Designing a minibinder against a SPOR domain

The target is a SPOR domain-containing protein from a Cytophagales bacterium, and the sequence used here may be one domain of it. SPOR domains are best known for binding the peptidoglycan of bacterial cell walls. Both the structures and the outcomes described here are computed, not measured, so whether any of these designs really binds is unknown.

Target sequence: MPTTTGYEYQRGGHPFELRTGHHVVVAVFATYEGAERYTARLNYNGYPAAKFGYLSVREQYYVYISYSADDVGQARTERDRVRRINRDQFSKAWVLSVVDRE

The site on the target combines two kinds of surface. One is greasy and lies largely on strands, with Val28, Leu55, Trp94 and Leu96, joined by Val57 and Val99 in loops. The other is strongly positive: Arg76, Arg79 and Arg83 on helices, and Arg58, Lys92 and Arg101 in loops.

The binder is a minibinder of 79 residues.

Starting sequence: SKNKVSLTKGDKRLVLEKTDNPNTYELELYEKKSDNRWIFIVYYEGTLELTKEDAKDAAEFFDLDEDFIDEIFEKFKAQ

Folding the sequences together gives this model.
Amino acid sequence: MPTTTGYEYQRGGHPFELRTGHHVVVAVFATYEGAERYTARLNYNGYPAAKFGYLSVREQYYVYISYSADDVGQARTERDRVRRINRDQFSKAWVLSVVDRE
Amino acid sequence: SKNKVSLTKGDKRLVLEKTDNPNTYELELYEKKSDNRWIFIVYYEGTLELTKEDAKDAAEFFDLDEDFIDEIFEKFKAQ
């Protein structure tokens, strides 16, 4: 379990729950620490807007370099762009679309 | 219905549906949990081709067979 300190984002029941919308995901981790470290490395190496979040229904953390609240086309365009620019690292970038449903 | 199909394979369920918008389809993924409830995981929306592409890109991360994805799209076209 992630620690109980210092985290303010919450949707569902988890402090780091992903927002609804479309995320260009570049890595998936089982632990908070793995996602945090990978995100920090991205932030330092040319992707300062990279973030990560939790998907409770899968109990995994997703590292994303782009977010669009309501435009999946923008997310697809950004996915294709990063795949092209950084094939070695982002050839498998993909779109994760989160919506509230029961 | 001619506008909606559902397939179940193991603990995965896919639902593919034509929406009210022109040339726009929605694919939903559900997963059966240990208490036998089906839980909504993710969805994709777009043309049939774009929706299938998004689903296949995501397949390995949701333990979803690409053949199962192909199957629901083929079933949808055949009805």

In the starting model, the binder meets the site with strands 3 and 4 and helix 1. Ile39, Phe40, Ile41, Val42 and Tyr43 on strand 4, with Phe61 and Phe62 on helix 1, cover the nonpolar patches. Glu26, Glu28 and Glu31 on strand 3, and Asp54, Asp57, Glu60 and Asp63 on or just after helix 1, form salt bridges with the target's arginines and lysine. Each step below tries a mutation on the best design so far.

The first step changes phenylalanine 61 to isoleucine, and the mutant is predicted to bind worse. Phe61 lies on helix 1, where its ring rests against the target's Val28 and Trp94 while its backbone hydrogen-bonds to Arg58. The model of the mutant does not settle into a trustworthy position, so its new contacts cannot be read. Isoleucine is also nonpolar, but it is smaller and has no aromatic ring, which probably leaves Trp94 less well covered. The starting design is kept.

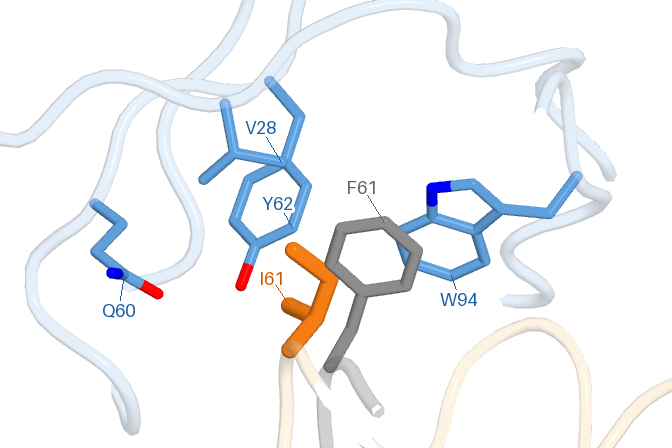
Phenylalanine 61 to isoleucine, near the target's Val28, Gln60, Tyr62 and Trp94, with the old side chain in gray, the new one in orange and the target's residues in blue. Throughout, dashed lines are the polar contacts of just the one model drawn; the discussion ignores those that don't recur across predictions.

Next, aspartate 57 is changed to tyrosine. The calculation strongly disfavors it. In the starting design, this helix 1 residue forms salt bridges with the target's Arg79 and Arg83. Tyrosine has no negative charge to offer two arginines, and that loss is a likely reason for the result, although the mutant's own placement is too uncertain to show what replaces the salt bridges. The starting design stays in place.

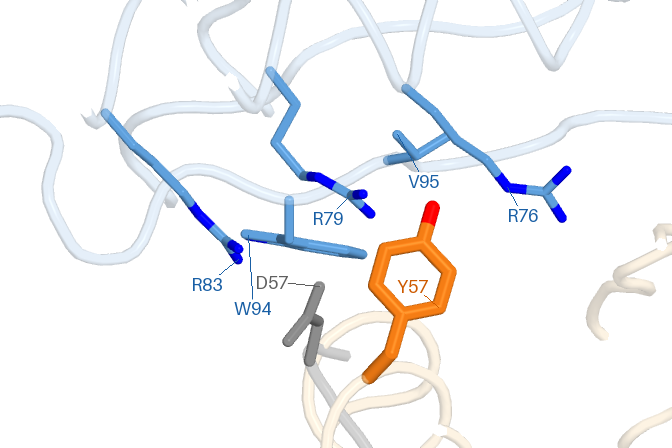
Aspartate 57 to tyrosine, laid onto the earlier design's pose, near the target's Arg76, Arg79, Arg83, Trp94 and Val95.

The third step takes phenylalanine 62 to tyrosine, which is predicted to bind worse. Phe62, also on helix 1, packs against the target's Arg58, Trp94 and Leu96. Tyrosine keeps the ring and adds a single hydroxyl group, so the likely cost is a polar group brought to a mostly nonpolar spot. No reliable pose is available to confirm this. The mutation is not carried forward.

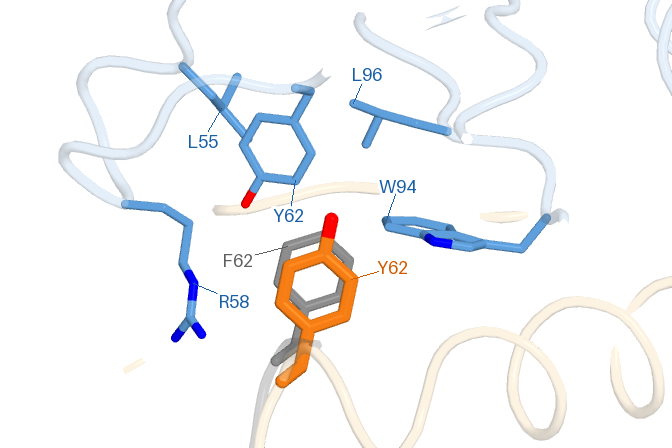
Phenylalanine 62 to tyrosine, near the target's Leu55, Arg58, Tyr62, Trp94 and Leu96.

Valine 42 to glutamine follows, and it is predicted to bind far worse. Val42 sits on strand 4, where it packs on the target's Leu96. Glutamine is longer and polar, and may fit poorly in a place that held a small side chain against leucine. The prediction gives no dependable view of its contacts. The best design so far is still the starting one.

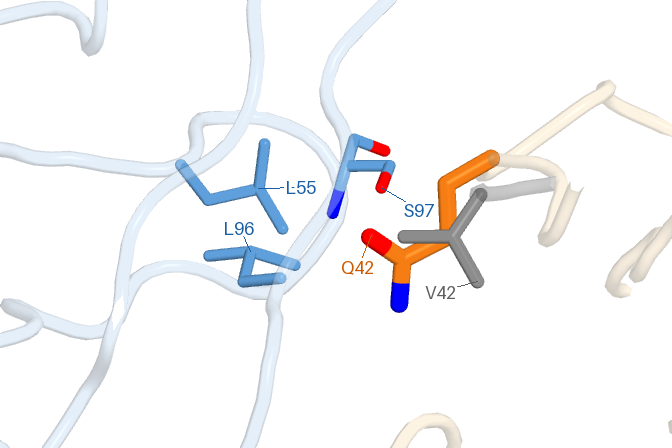
Valine 42 to glutamine, laid onto the earlier design's pose, near the target's Leu55, Leu96 and Ser97.

The fifth step returns to position 62, changing phenylalanine 62 to arginine. The result is far worse in the calculation. The original ring packs on Arg58, Trp94 and Leu96 of the target; arginine would bring a positive charge to a spot that already holds Arg58, and it gives up the nonpolar ring. Either could contribute, and the uncertain model cannot separate them. The design is unchanged.

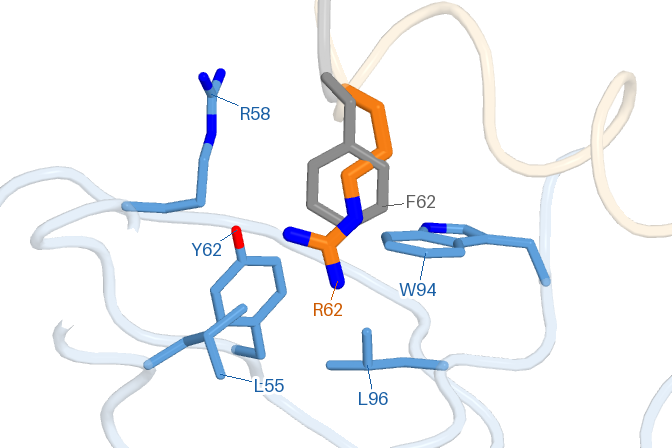
Phenylalanine 62 to arginine, laid onto the earlier design's pose, near the target's Leu55, Arg58, Tyr62, Trp94 and Leu96.

In the sixth step, phenylalanine 61 is changed to tryptophan, with a predicted outcome about level with the best design so far. The new side chain still packs on the target's Val28 and Trp94, and the backbone hydrogen bond to Arg58 remains. The contacts are the same in kind, which fits the lack of change: a larger aromatic ring seems to do the same job as phenylalanine. With no gain predicted, phenylalanine is retained.

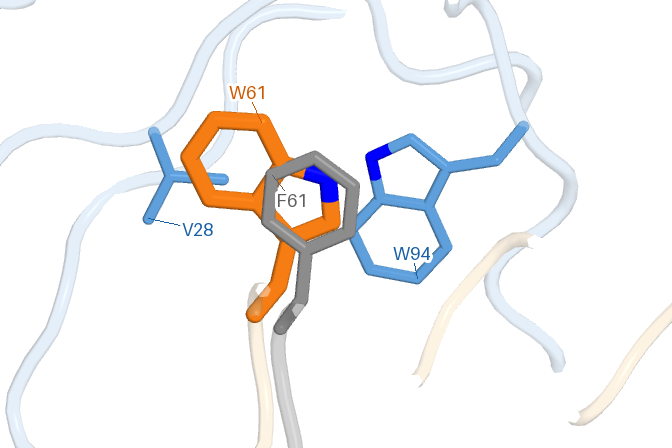
Phenylalanine 61 to tryptophan, near the target's Val28 and Trp94.

Glutamate 60 to tyrosine is next, and the calculation disfavors it by a large margin. Glu60, on helix 1, forms a salt bridge with the target's Lys92. Tyrosine cannot supply the negative charge, which plausibly accounts for much of the loss, though the mutant's position at the interface is not well defined. Glutamate 60 stays.

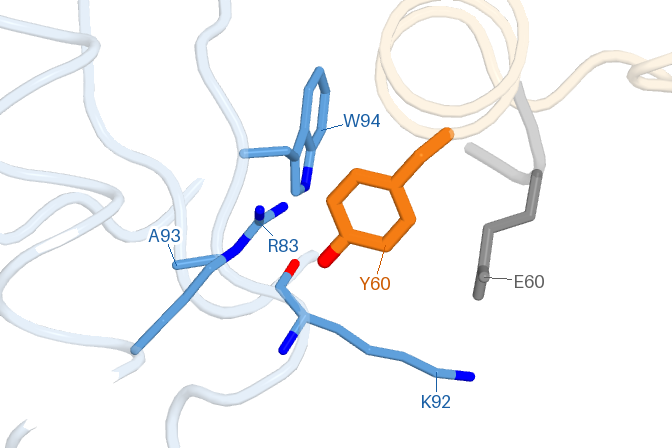
Glutamate 60 to tyrosine, laid onto the earlier design's pose, near the target's Arg83, Lys92, Ala93 and Trp94.

The eighth step changes aspartate 54 to glutamate, and the mutant is predicted to bind far worse. Asp54 is a helix 1 residue that forms salt bridges with the target's Arg76 and Arg79. Glutamate carries the same charge, so charge alone cannot explain the result. Its side chain is slightly longer, and the spot may be sensitive to length, but without a confident pose the size of the drop remains unexplained. Aspartate is kept.

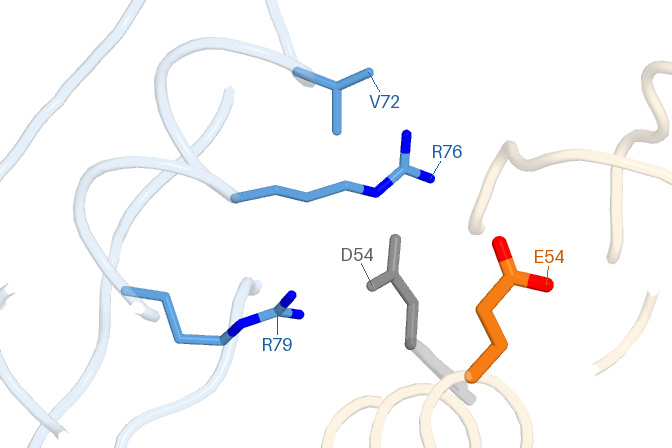
Aspartate 54 to glutamate, laid onto the earlier design's pose, near the target's Val72, Arg76 and Arg79.

Phenylalanine 62 to serine is then tried, and it too is predicted to bind far worse. Where the ring covered the target's Arg58, Trp94 and Leu96, serine offers only a small, polar side chain. The probable cause is lost nonpolar contact, in keeping with the other two changes at this position, neither of which kept a purely nonpolar ring. The best design so far does not change.

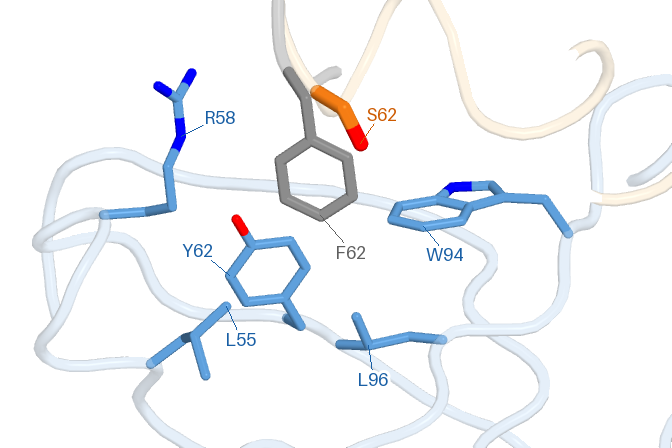
Phenylalanine 62 to serine, laid onto the earlier design's pose, near the target's Leu55, Arg58, Tyr62, Trp94 and Leu96.

The tenth step converts glutamate 28 to isoleucine, which is strongly disfavored by the calculation. Glu28, on strand 3, both packs on the target's Arg101 and forms a salt bridge with it. Isoleucine might still offer bulk but has no charge, so the missing salt bridge is the likeliest explanation. The mutant's contacts cannot be read with confidence, and glutamate 28 remains.

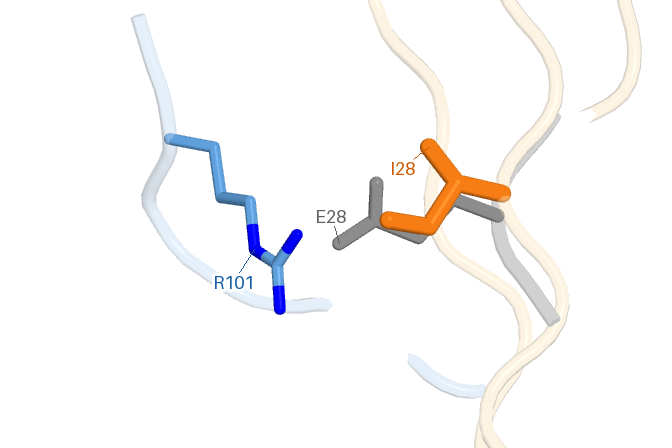
Glutamate 28 to isoleucine, laid onto the earlier design's pose, near the target's Arg101.

Glutamate 31 to glycine comes next, with a far worse predicted outcome. From strand 3, Glu31 forms a salt bridge with the target's Arg58. Glycine has no side chain with which to replace it, and this probably matters; glycine's flexibility may also suit a strand poorly. No firm pose is available to weigh the two. The starting design is still the one to build on.

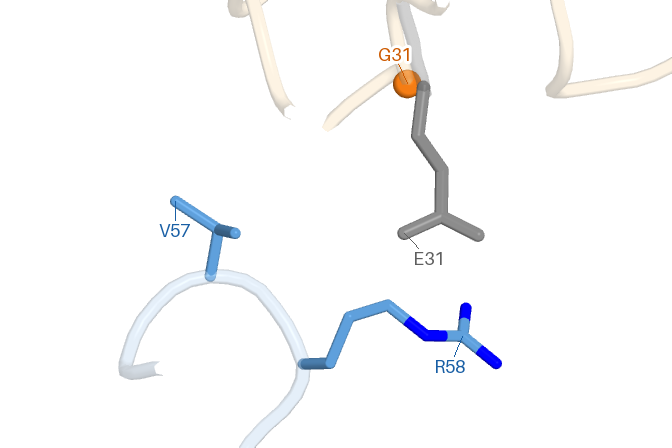
Glutamate 31 to glycine, laid onto the earlier design's pose, near the target's Val57 and Arg58.

The twelfth step replaces leucine 50 with glutamate, and the mutant is predicted to bind better. Leu50 lies on helix 1 and packs on the target's Arg76. Glu50 keeps that packing and adds a salt bridge to the same arginine, which is the likely source of the gain: a negative charge suits this residue better than a purely nonpolar side chain. The design with Glu50 becomes the best so far.

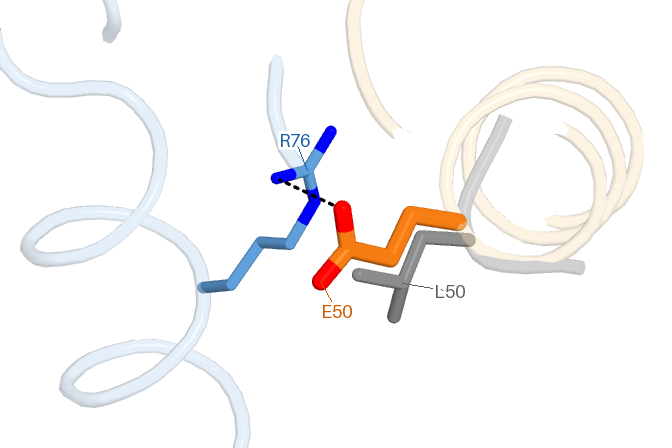
Leucine 50 to glutamate, near the target's Arg76.

On that design, valine 42 is changed to threonine. It is predicted to bind far better. Val42 packed on the target's Leu96; Thr42 instead uses its side chain to hydrogen-bond to the backbone of Ser97. Elsewhere, the binder's Glu45 now also packs on the target's Val72. Threonine is close to valine in size but can form a hydrogen bond, which probably helps, although so large a gain is more than one such bond clearly explains. The best design so far now carries both Glu50 and Thr42.

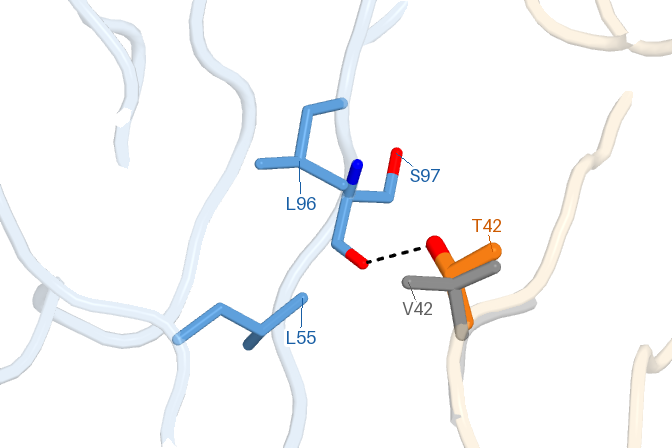
Valine 42 to threonine, near the target's Leu55, Leu96 and Ser97.

The next step moves away from the interface, changing threonine 19 to leucine. The calculation sees practically no difference. Thr19 is in a loop with no steady contact to the target, and Leu19 has none either, which fits the flat result. The packing of Glu45 on the target's Val72 disappears, yet the prediction hardly moves, so that contact may count for little. Threonine 19 is kept.

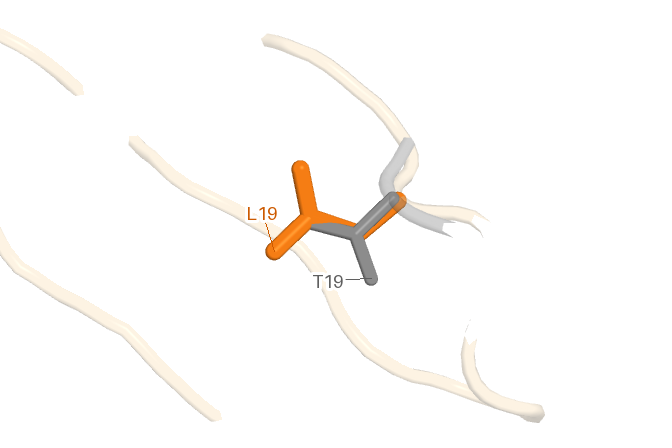
Threonine 19 to leucine, with no target residue close enough to be drawn.

Threonine 42 to glutamine, the fifteenth step, is predicted to bind worse. Gln42 still hydrogen-bonds through its side chain to the backbone of the target's Ser97, and the binder's Glu53 gains a salt bridge with Arg79. Against this, Glu28 loses its salt bridge with Arg101, Tyr43 its packing on Ser97, and Glu45 its packing on Val72. The longer glutamine may disturb its surroundings, so keeping the hydrogen bond is not enough. Threonine stays.

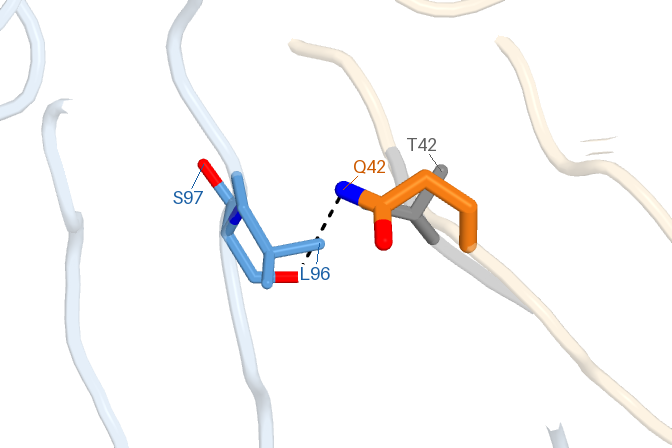
Threonine 42 to glutamine, near the target's Leu96 and Ser97.

The sixteenth step changes isoleucine 41 to histidine, and the calculation disfavors it. On strand 4, both side chains pack on the target's Val57 and Arg58. With histidine, however, Lys33 loses its hydrogen bond to the backbone of Val57, and Ile39 no longer packs on Val57. Lys12 also moves away from the like charge of Arg58, which should help if anything. Histidine is more polar than isoleucine and probably suits Val57 less well. The mutation is not adopted.

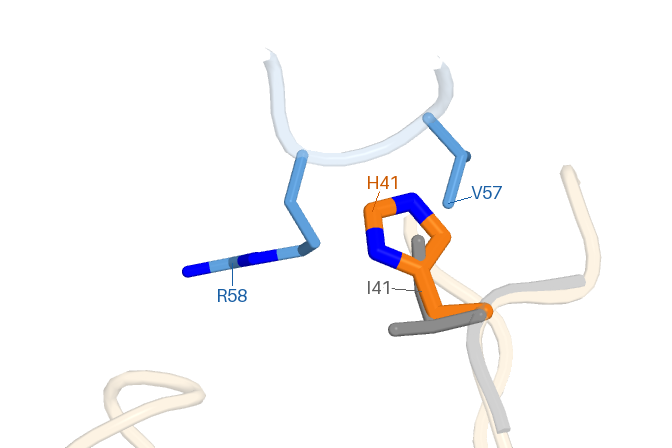
Isoleucine 41 to histidine, near the target's Val57 and Arg58.

The overall best design is therefore the starting sequence with leucine 50 changed to glutamate and valine 42 to threonine. It is predicted to bind far better than the start, with a confidently modelled interface.

Final sequence: SKNKVSLTKGDKRLVLEKTDNPNTYELELYEKKSDNRWIFITYYEGTLEETKEDAKDAAEFFDLDEDFIDEIFEKFKAQ

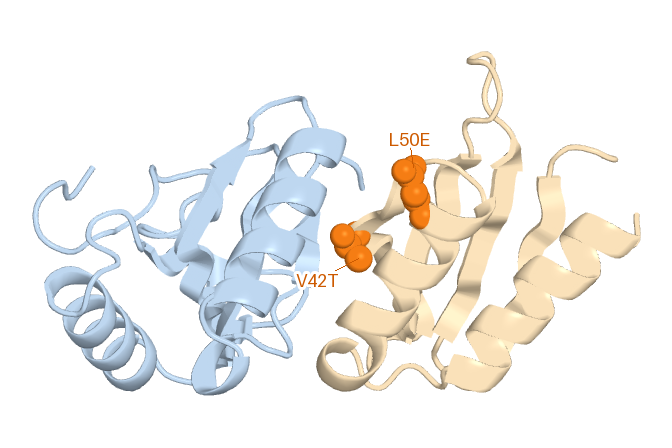
The whole final complex, with the target in pale blue, the binder in pale orange and the side chains that differ from the start, at positions 42 and 50, as orange spheres.

Taken together, the predictions favor a binder that matches the two characters of this site. Toward the target's arginines and lysine, they favor negative side chains: Glu28 for Arg101, Glu31 for Arg58, Glu50 for Arg76, Asp57 for Arg79 and Arg83, and Glu60 for Lys92. Uncharged replacements at 28, 31, 57 and 60 all fare far worse. At position 54, facing Arg76 and Arg79, charge is not sufficient, since aspartate is strongly preferred to glutamate.

Toward Trp94 and its neighbors, the predictions favor large aromatic side chains. Position 61 accepts phenylalanine or tryptophan but not isoleucine. Position 62 is stricter: phenylalanine outperforms tyrosine, serine and arginine, so polar or positive groups are best avoided there. Position 41, beside Val57, favors isoleucine over histidine.

Position 42, near Leu96 and Ser97, favors a small side chain that can also hydrogen-bond. Threonine does better than valine, while glutamine falls short of both in the designs where each comparison was made. A change at a residue without target contact, such as position 19, offers little to gain in the one case tried.